# Shaping an antibody against a sulfur carrier protein

The target is the molybdopterin synthase sulfur carrier subunit from Gammaproteobacteria. The site runs from a short strand through a loop and along a helix, ending around the start of the next helix.

Target sequence: MASRGQSVKVLFFAKLREQLGSSGLELDIPACTVAELKQALITHSQGAWREALEQDNLICAVNQGVAHDQRQVEPGDEVAFFPPVTGG

The binder is an antibody Fv, with each chain numbered sequentially.

Starting design: VH: EVQLVQSGAEVKKPGESLKISCKGSGYYRFVSLDGWVRQMPGKGLEWMGIIDPIFSELRYSPSFQGQVTISADKSITTAYLQWSSLKASDTAMYYCARGGEDDKWTFAYWGQGTLVTVSS VL: DIVMTQTPLSSPVTLGQPASISCRSSQSLVNGDGDNTLSWLQQRPGQPPRLLIYKASNRFSGVPDRFSGSGAGTDFTLKISRVEAEDVGVYYCMQHLNKTYTFGGGTKVEIK

Modelled complex:
Amino acid sequence: MASRGQSVKVLFFAKLREQLGSSGLELDIPACTVAELKQALITHSQGAWREALEQDNLICAVNQGVAHDQRQVEPGDEVAFFPPVTGG
Amino acid sequence: EVQLVQSGAEVKKPGESLKISCKGSGYYRFVSLDGWVRQMPGKGLEWMGIIDPIFSELRYSPSFQGQVTISADKSITTAYLQWSSLKASDTAMYYCARGGEDDKWTFAYWGQGTLVTVSS
Amino acid sequence: DIVMTQTPLSSPVTLGQPASISCRSSQSLVNGDGDNTLSWLQQRPGQPPRLLIYKASNRFSGVPDRFSGSGAGTDFTLKISRVEAEDVGVYYCMQHLNKTYTFGGGTKVEIK
């Protein structure tokens, strides 16, 4: 089932790209939750990404399916982050 | 308990190659930042560079860029420091260090050191 | 390039008395989380460095409470409240802002 050496592909979209100064990255990270992944990204950026990644209603998709912070992420998955949808 | 075990002391001649290792145990999950630090005899500590295989990060101190190669094998939790051609001025103690659970960028854990002696 | 200046170079101390070591950086060490990216290390004679304090004031696991760190931004202090014989060694400050590292020049603590 799982392949060795597969990475998690992280993508940032819309104004998150500008806020973070990045369109994404690949991580050789073991299986984790979306919440753990966000924290790994924040720690790696030395906190520079905290405001953007901890904002309310940040949208996350795992393998193109909308996901919550508890969703399991495994090596080989693609995780996309989008800024919150503005109401009204 | 996190422990870093470095490869043993080396006695080499100028022009020879060398690769030394730093193997970790007792990791915290998601911490894979390794650093290398030189201490010349009787001198202070000098940062050489860092590697983070999770984030594919590799960064050298300007003083050591092009002088050494830093690499890692995450599957066996080992970092490496290597020279293609040693000089007598490379005689020093070399420490590896690793990030901590509270801040991966803090060198929280240190190896015992590898003494490299380069002489004719 | 961040420069770390450490004083004094040598601190002879009577056993049981306090010691104080200063470290100054050429620029602020505060990161995006508001943390001071400053650590203190101890190197006993013949031993590898050992982490004492991280983020300027947090004592690392297993470090005795006679060691404390303070300061912020560009000025930092390590204090040993009551120096013991085992505290002999060289103390270094270390910064890690922006994924680069700089050590202070070291302070030798010795019993007089």

All structures and binding outcomes here come from prediction rather than experiment. Binder residues are labelled heavy or light, and each mutant is made from the running best and compared with it.

## The heavy loops and the target helix

Q: Heavy Y28 in CDR-H1 and heavy D102 in CDR-H3 have no consistent contact with the target. What do Y28H and D102E do together?

A: They are predicted to boost binding, and both enter the running best. Neither new residue engages the target steadily, but heavy R29 gains contact with target P30, heavy F30 trades target P30 for A40, and light K99 settles against target H44. The benefit may be indirect, and neither replacement can take sole credit.

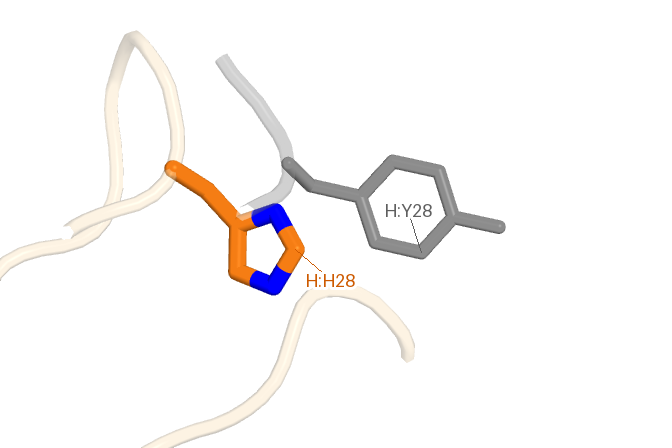
Heavy Y28H is shown with the old side chain gray and the new one orange; target residues, blue in these close-ups, are too distant to appear here. These views use one predicted model apiece and draw its polar contacts as dashes; the text counts only contacts that most of the models share.

Q: In CDR-H3, heavy K104 lies against target T43 and hydrogen-bonds to target H44. Heavy W105 hydrogen-bonds to the target T43 backbone and rests on target H44 and Q46. How do K104S and W105Y fare?

A: The mutant scores below the running best. Serine only grazes target T43, tyrosine touches it without the hydrogen bond, and heavy E57 loses its hold on target H44. New contacts between light K99 and target Q46 apparently do not compensate.

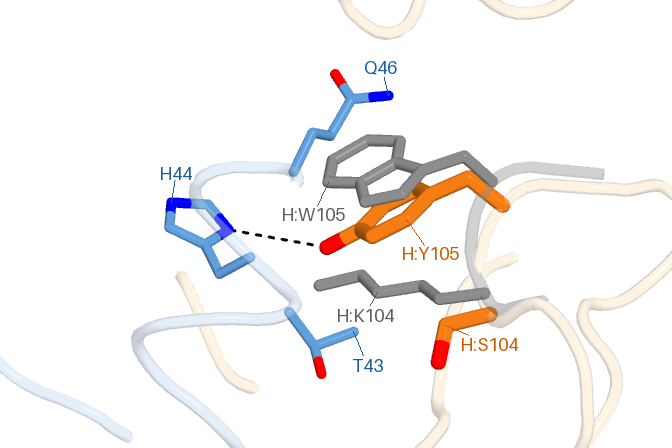
Heavy W105Y and K104S appear with target T43, H44 and Q46.

Q: What if heavy K104T alone replaces the lysine that meets target T43 and H44?

A: It is predicted to bind far worse, so lysine stays. Threonine keeps the contact with target T43 but loses the hydrogen bond to H44, probably because its hydroxyl cannot reach as far as lysine's amino group.

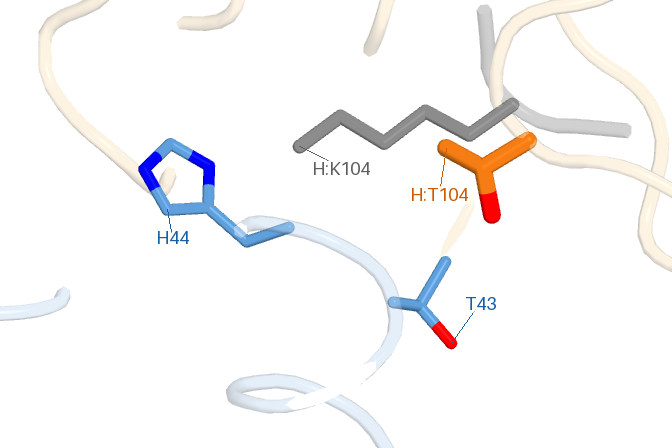
Heavy K104T is drawn beside target T43 and H44.

## The charged flanks and the loop around target Q46

Q: Heavy R29 in CDR-H1 forms a salt bridge with target E36, hydrogen-bonds to the target A31 backbone and touches target P30 and C32. Light D33 in CDR-L1 forms a salt bridge with target R50 and touches target G47. What follows from heavy R29A with light D33Q?

A: The pair is predicted to diminish binding sharply and is dropped. Alanine merely brushes target P30, glutamine retains only target G47, and light G32 and N98 lose their backbone hydrogen bonds with target Q46. Removing the charge pairing on both flanks is the likely cause, though each replacement's share is unknown.

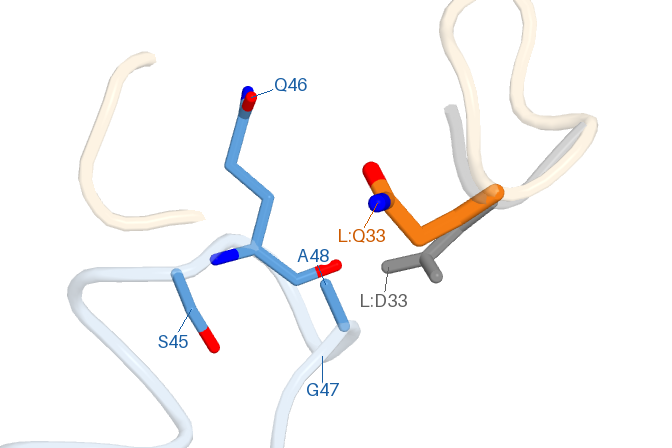
Light D33Q is shown with target S45, Q46, G47 and A48, with the old binder laid onto the new pose.

Q: Light H96 in CDR-L3 makes a backbone hydrogen bond to target Q46. Does H96L matter?

A: It is predicted to be advantageous and joins the running best. Leucine preserves that bond, as a main-chain interaction allows, and the unchanged contacts do not explain the gain.

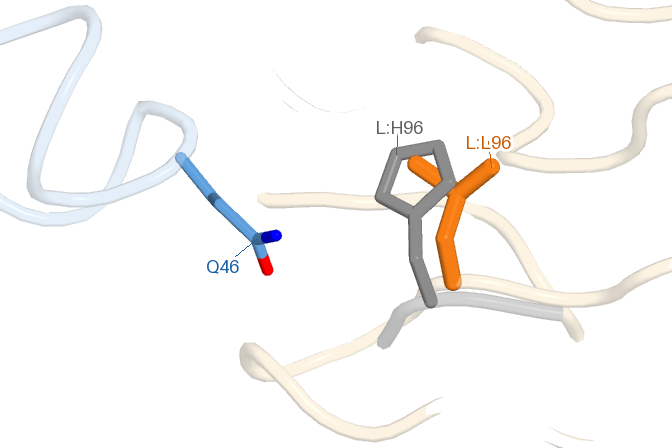
Light H96L appears next to target Q46.

Q: Heavy F55 in CDR-H2 sits among target L25, L27, A40 and H44, while heavy W105 meets target T43, H44 and Q46. What happens with F55L and W105F?

A: The mutant scores far below the running best, and both original residues stay. It cannot be placed reliably on the target, so its contacts are unknown. Leucine may fill the hydrophobic patch less well, and phenylalanine lacks tryptophan's hydrogen-bond donor, but the effects cannot be separated.

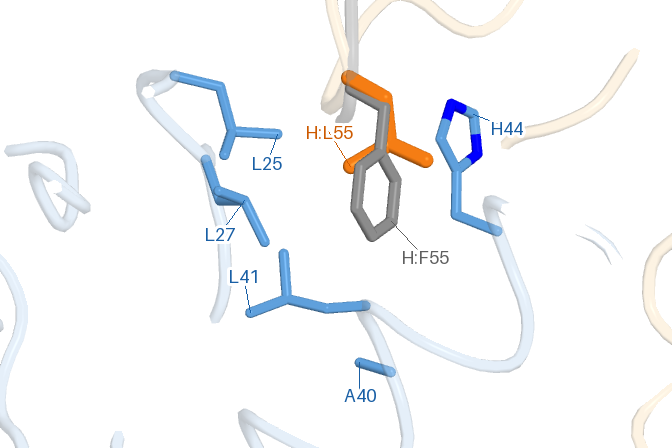
Heavy F55L is laid onto the earlier design's pose, among target L25, L27, A40, L41 and H44.

Q: Light G32 in CDR-L1 hydrogen-bonds to target Q46, backbone to backbone. How does G32Y compare?

A: It is predicted to be tolerated, scoring about level with the running best, which keeps glycine. Tyrosine gives up the hydrogen bond and lies against target G47 and A48, while light D33 loses target G47. The gains and losses may roughly cancel.

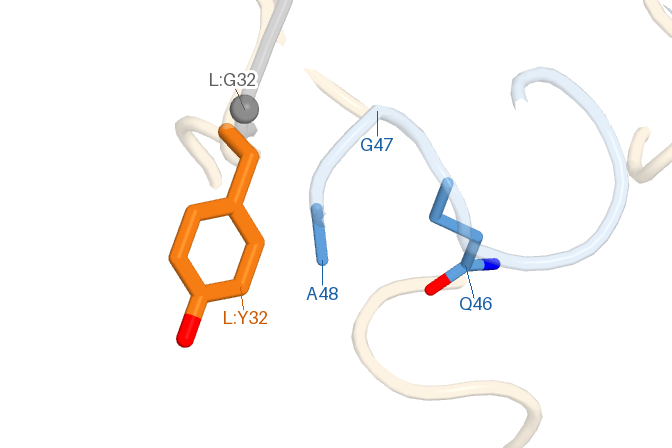
Light G32Y is shown with target Q46, G47 and A48.

## The face from target strand to helix

Q: Heavy F30 in CDR-H1 nestles against target I29, C32, E36 and A40, and heavy K104 meets target T43 and H44. What is the effect of F30Y with K104G?

A: The combination is predicted to be very damaging and is set aside. Tyrosine shifts to target Q39 and A40, and glycine hardly reaches target T43. Heavy I54 gains target L27, but heavy R29 loses target P30 and light G32 loses its bond to target Q46. Both the ring's displacement and the missing lysine could contribute.

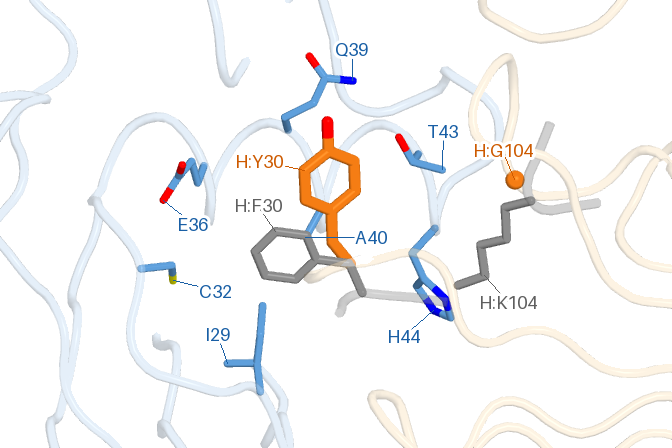
Heavy F30Y and K104G appear with target I29, C32, E36, Q39, A40, T43 and H44.

Q: Heavy P53 in CDR-H2 only skims target D28. What does P53L bring?

A: This mutant is predicted to bind better and becomes the running best. Leucine's own contact is just as faint, but heavy D52 gains a hydrogen bond to target H44 and heavy I54 reaches target L27. Heavy F30 loses target A40, and heavy K74, in the framework, no longer rests against target D28. Removing proline's backbone constraint may let the loop settle differently.

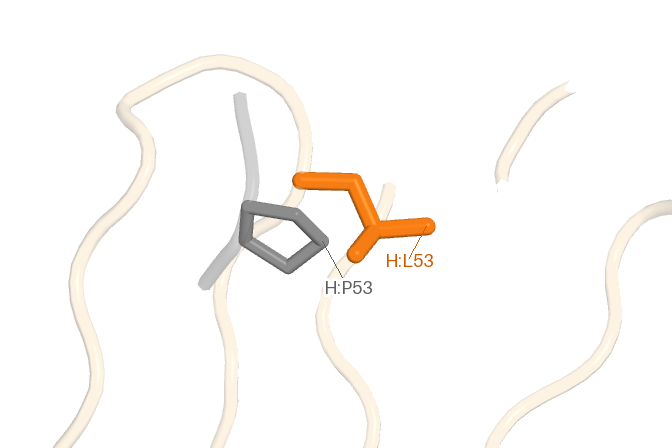
Heavy P53L is shown with no target residue near enough to draw.

Q: Heavy F30 now touches target I29, C32 and E36. How does F30N fare on its own?

A: It scores far below the running best and is not kept. No dependable arrangement of the complex emerges. A small polar amide is probably a poor substitute for a ring beside the nonpolar target I29 and C32.

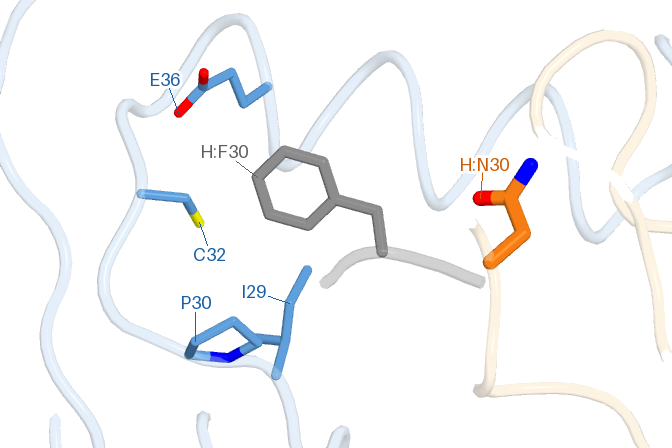
Heavy F30N is laid onto the earlier design's pose, beside target I29, P30, C32 and E36.

Q: Heavy K104 still lies along target T43 and bonds to target H44. What about K104P?

A: Proline is predicted to diminish binding greatly, so lysine remains. It touches target T43 but has no donor for H44. Heavy D52 and E57 also lose their hydrogen bonds to that histidine, and heavy F55 loses target L41, suggesting a disturbance that spreads beyond CDR-H3.

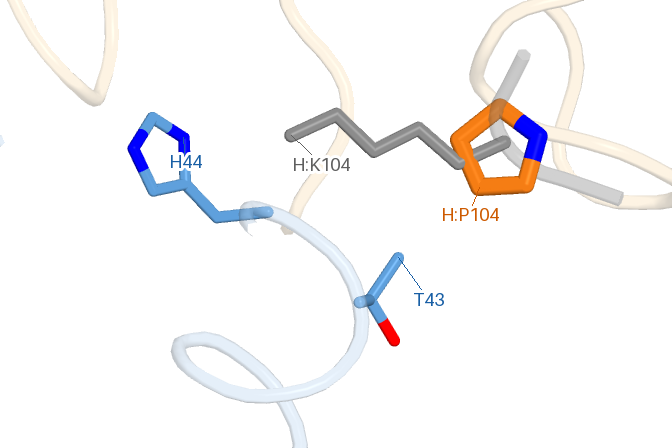
Heavy K104P is drawn with target T43 and H44.

Q: Heavy R29 touches target P30, bonds to the target A31 backbone and pairs with target E36. What does R29I do?

A: It is predicted to bind much worse, and arginine is retained. Isoleucine tucks against target I29, C32, L37 and A40, while heavy F30 moves from target I29 and C32 to Q39 and A40. Light N31 also loses target Q46. The new hydrophobic contacts seem unable to repay the lost polar bonds and the displaced ring.

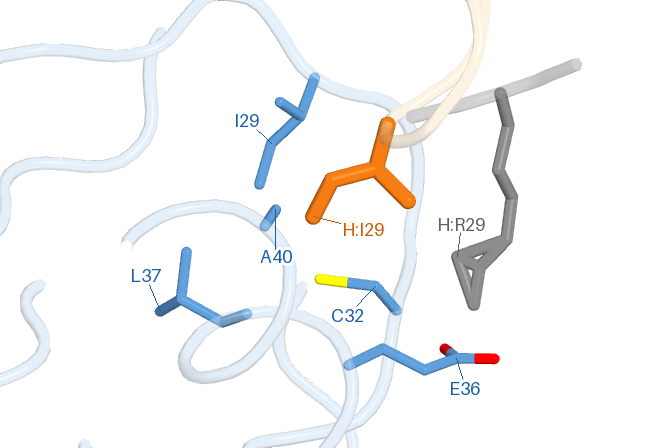
Heavy R29I appears with target I29, C32, E36, L37 and A40, with the old binder laid onto the new pose.

Q: With heavy F30 against target I29, C32 and E36, and heavy K104 at target T43 and H44, how do F30T and K104G compare?

A: The mutant scores below the running best and is left behind. Threonine contacts target I29, E36 and A40, and glycine scarcely meets target T43. Heavy D52 loses its bond to target H44, and light N31 loses target Q46. Both positions give up bulk, a plausible cost, but the contacts do not explain why the drop is milder than for heavy K104T or K104P alone.

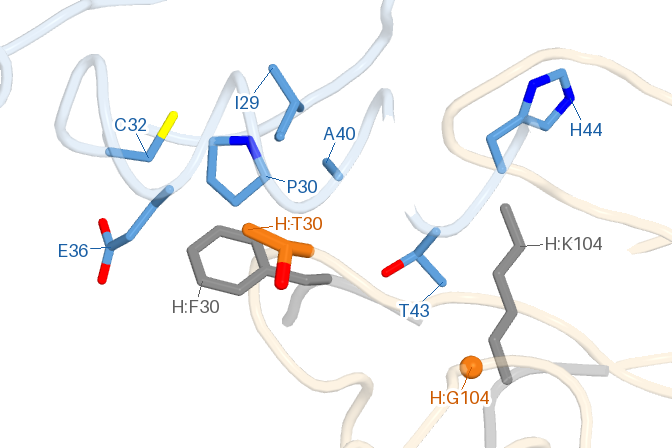
Heavy F30T and K104G are shown with target I29, P30, C32, E36, A40, T43 and H44.

## CDR-H2 and its surroundings

Q: Heavy I54 touches target L27, D28 and I29, and its backbone hydrogen-bonds to that of target D28. What comes of I54W?

A: It is predicted to be damaging, so isoleucine stays. Tryptophan keeps the backbone bond but exchanges target L27 for P30, which heavy R29 stops touching. The bulky ring may crowd the neighbouring loop.

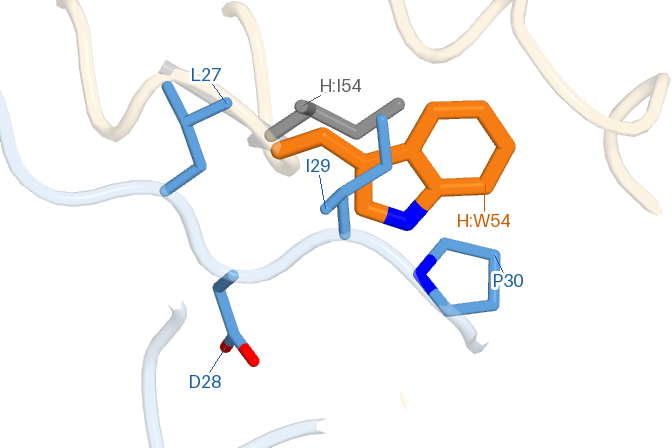
Heavy I54W is drawn against target L27, D28, I29 and P30.

Q: Neither heavy D34 in CDR-H1 nor heavy L58 in CDR-H2 makes lasting contact with the target. What happens with D34F and L58I?

A: The mutant scores above the running best and takes its place. Neither new residue engages the target steadily. Heavy D52 loses its hydrogen bond to target H44, heavy I54 loses target L27, and heavy K74 loses its bond to the target D28 backbone. These losses do not account for the gain, which might arise within the antibody from either replacement or both.

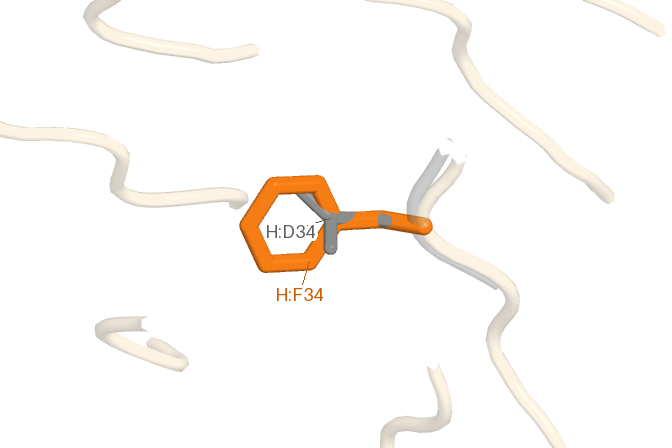
Heavy D34F is shown with no target residue in drawing range.

Q: Heavy I54 rests on target D28 and I29. Light K99 in CDR-L3 touches and hydrogen-bonds to target H44, and makes a backbone bond to target Q46. How do heavy I54G and light K99Q fare?

A: They are predicted to be highly damaging, and neither is kept. Glycine retains only the backbone bond to target D28, glutamine just grazes target H44 and Q46, and heavy F30 swaps target P30 for A40. Lost side-chain contact at either position could be responsible.

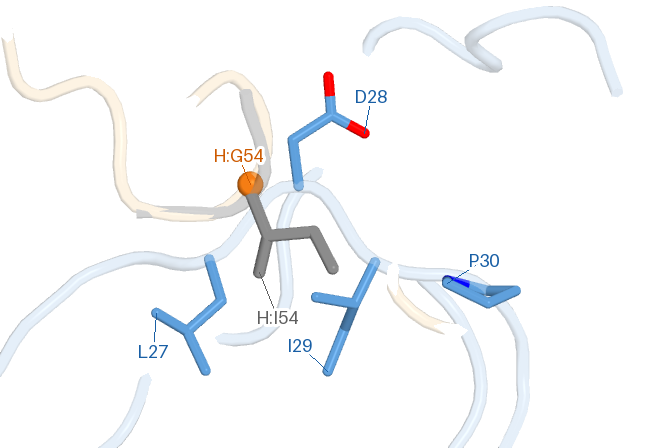
Heavy I54G appears with target L27, D28, I29 and P30.

Q: Heavy L53 lightly brushes target D28, and light L96 makes a backbone bond to target Q46. What results from heavy L53P with light L96T?

A: The mutant is predicted to bind worse, so both leucines remain. Proline and threonine make the same contacts as before, although heavy F55 loses target L41. The result agrees with the earlier predicted gains from each leucine, without showing which matters more.

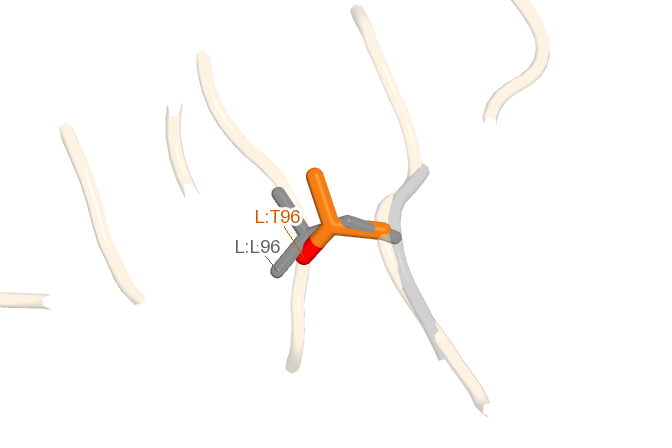
Light L96T is shown with no target residue close enough to include.

Q: Heavy D52 in CDR-H2 sits against target H44. What does D52Y do?

A: It is predicted to diminish binding severely, and aspartate stays. The antibody's position on the target becomes too uncertain to read contacts from. Tyrosine may be too large for the busy space around target H44, or the lost negative charge may matter.

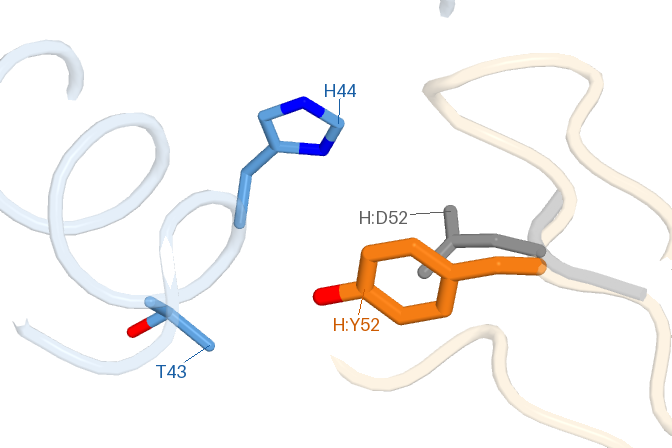
Heavy D52Y is drawn with target T43 and H44.

## The whole interface

The overall best carries heavy Y28H, D34F, P53L, L58I and D102E, plus light H96L. It is predicted to bind far better than the start, and its interface is modelled with confidence.

Final design: VH: EVQLVQSGAEVKKPGESLKISCKGSGYHRFVSLFGWVRQMPGKGLEWMGIIDLIFSEIRYSPSFQGQVTISADKSITTAYLQWSSLKASDTAMYYCARGGEEDKWTFAYWGQGTLVTVSS VL: DIVMTQTPLSSPVTLGQPASISCRSSQSLVNGDGDNTLSWLQQRPGQPPRLLIYKASNRFSGVPDRFSGSGAGTDFTLKISRVEAEDVGVYYCMQLLNKTYTFGGGTKVEIK

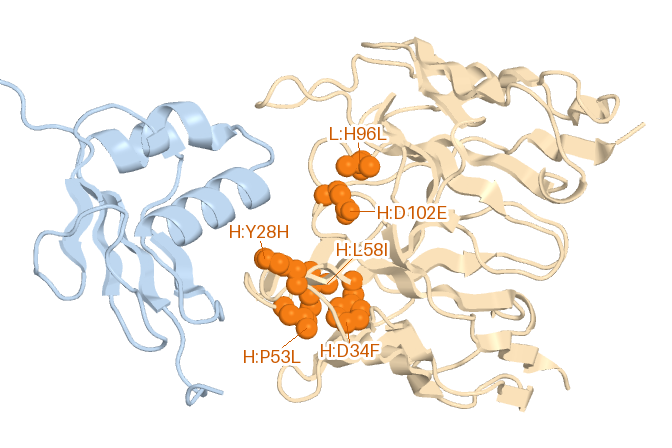
The final complex is shown with the target pale blue, the binder pale orange and the side chains that differ from the start as orange spheres.

What does this target want from a binder? Along its strand and helix face, the predictions favor well-fitted hydrophobic side chains: heavy F30 against target I29 and C32, and heavy I54 beside target D28 and I29. Next to these they favor a long positive side chain, heavy R29, reaching target E36 and the A31 backbone.

Around target H44, they favor a polar cluster, with the reach of heavy K104 and the small acidic heavy D52, accompanied by heavy E57. Aromatic heavy F55 and W105, light K99 at target H44, and acidic light D33 opposite target R50 also look worth keeping, though the evidence for each comes from paired replacements. The light chain holds target Q46 largely through backbone bonds, with leucine favored at light 96 and tyrosine tolerated at light 32.

The predictions argue against shortening the charged contact residues, making heavy F30 small and polar, or putting large rings at heavy 52 and 54. They favor preserving the central contacts and varying nearby positions whose side chains touch the target little or not at all.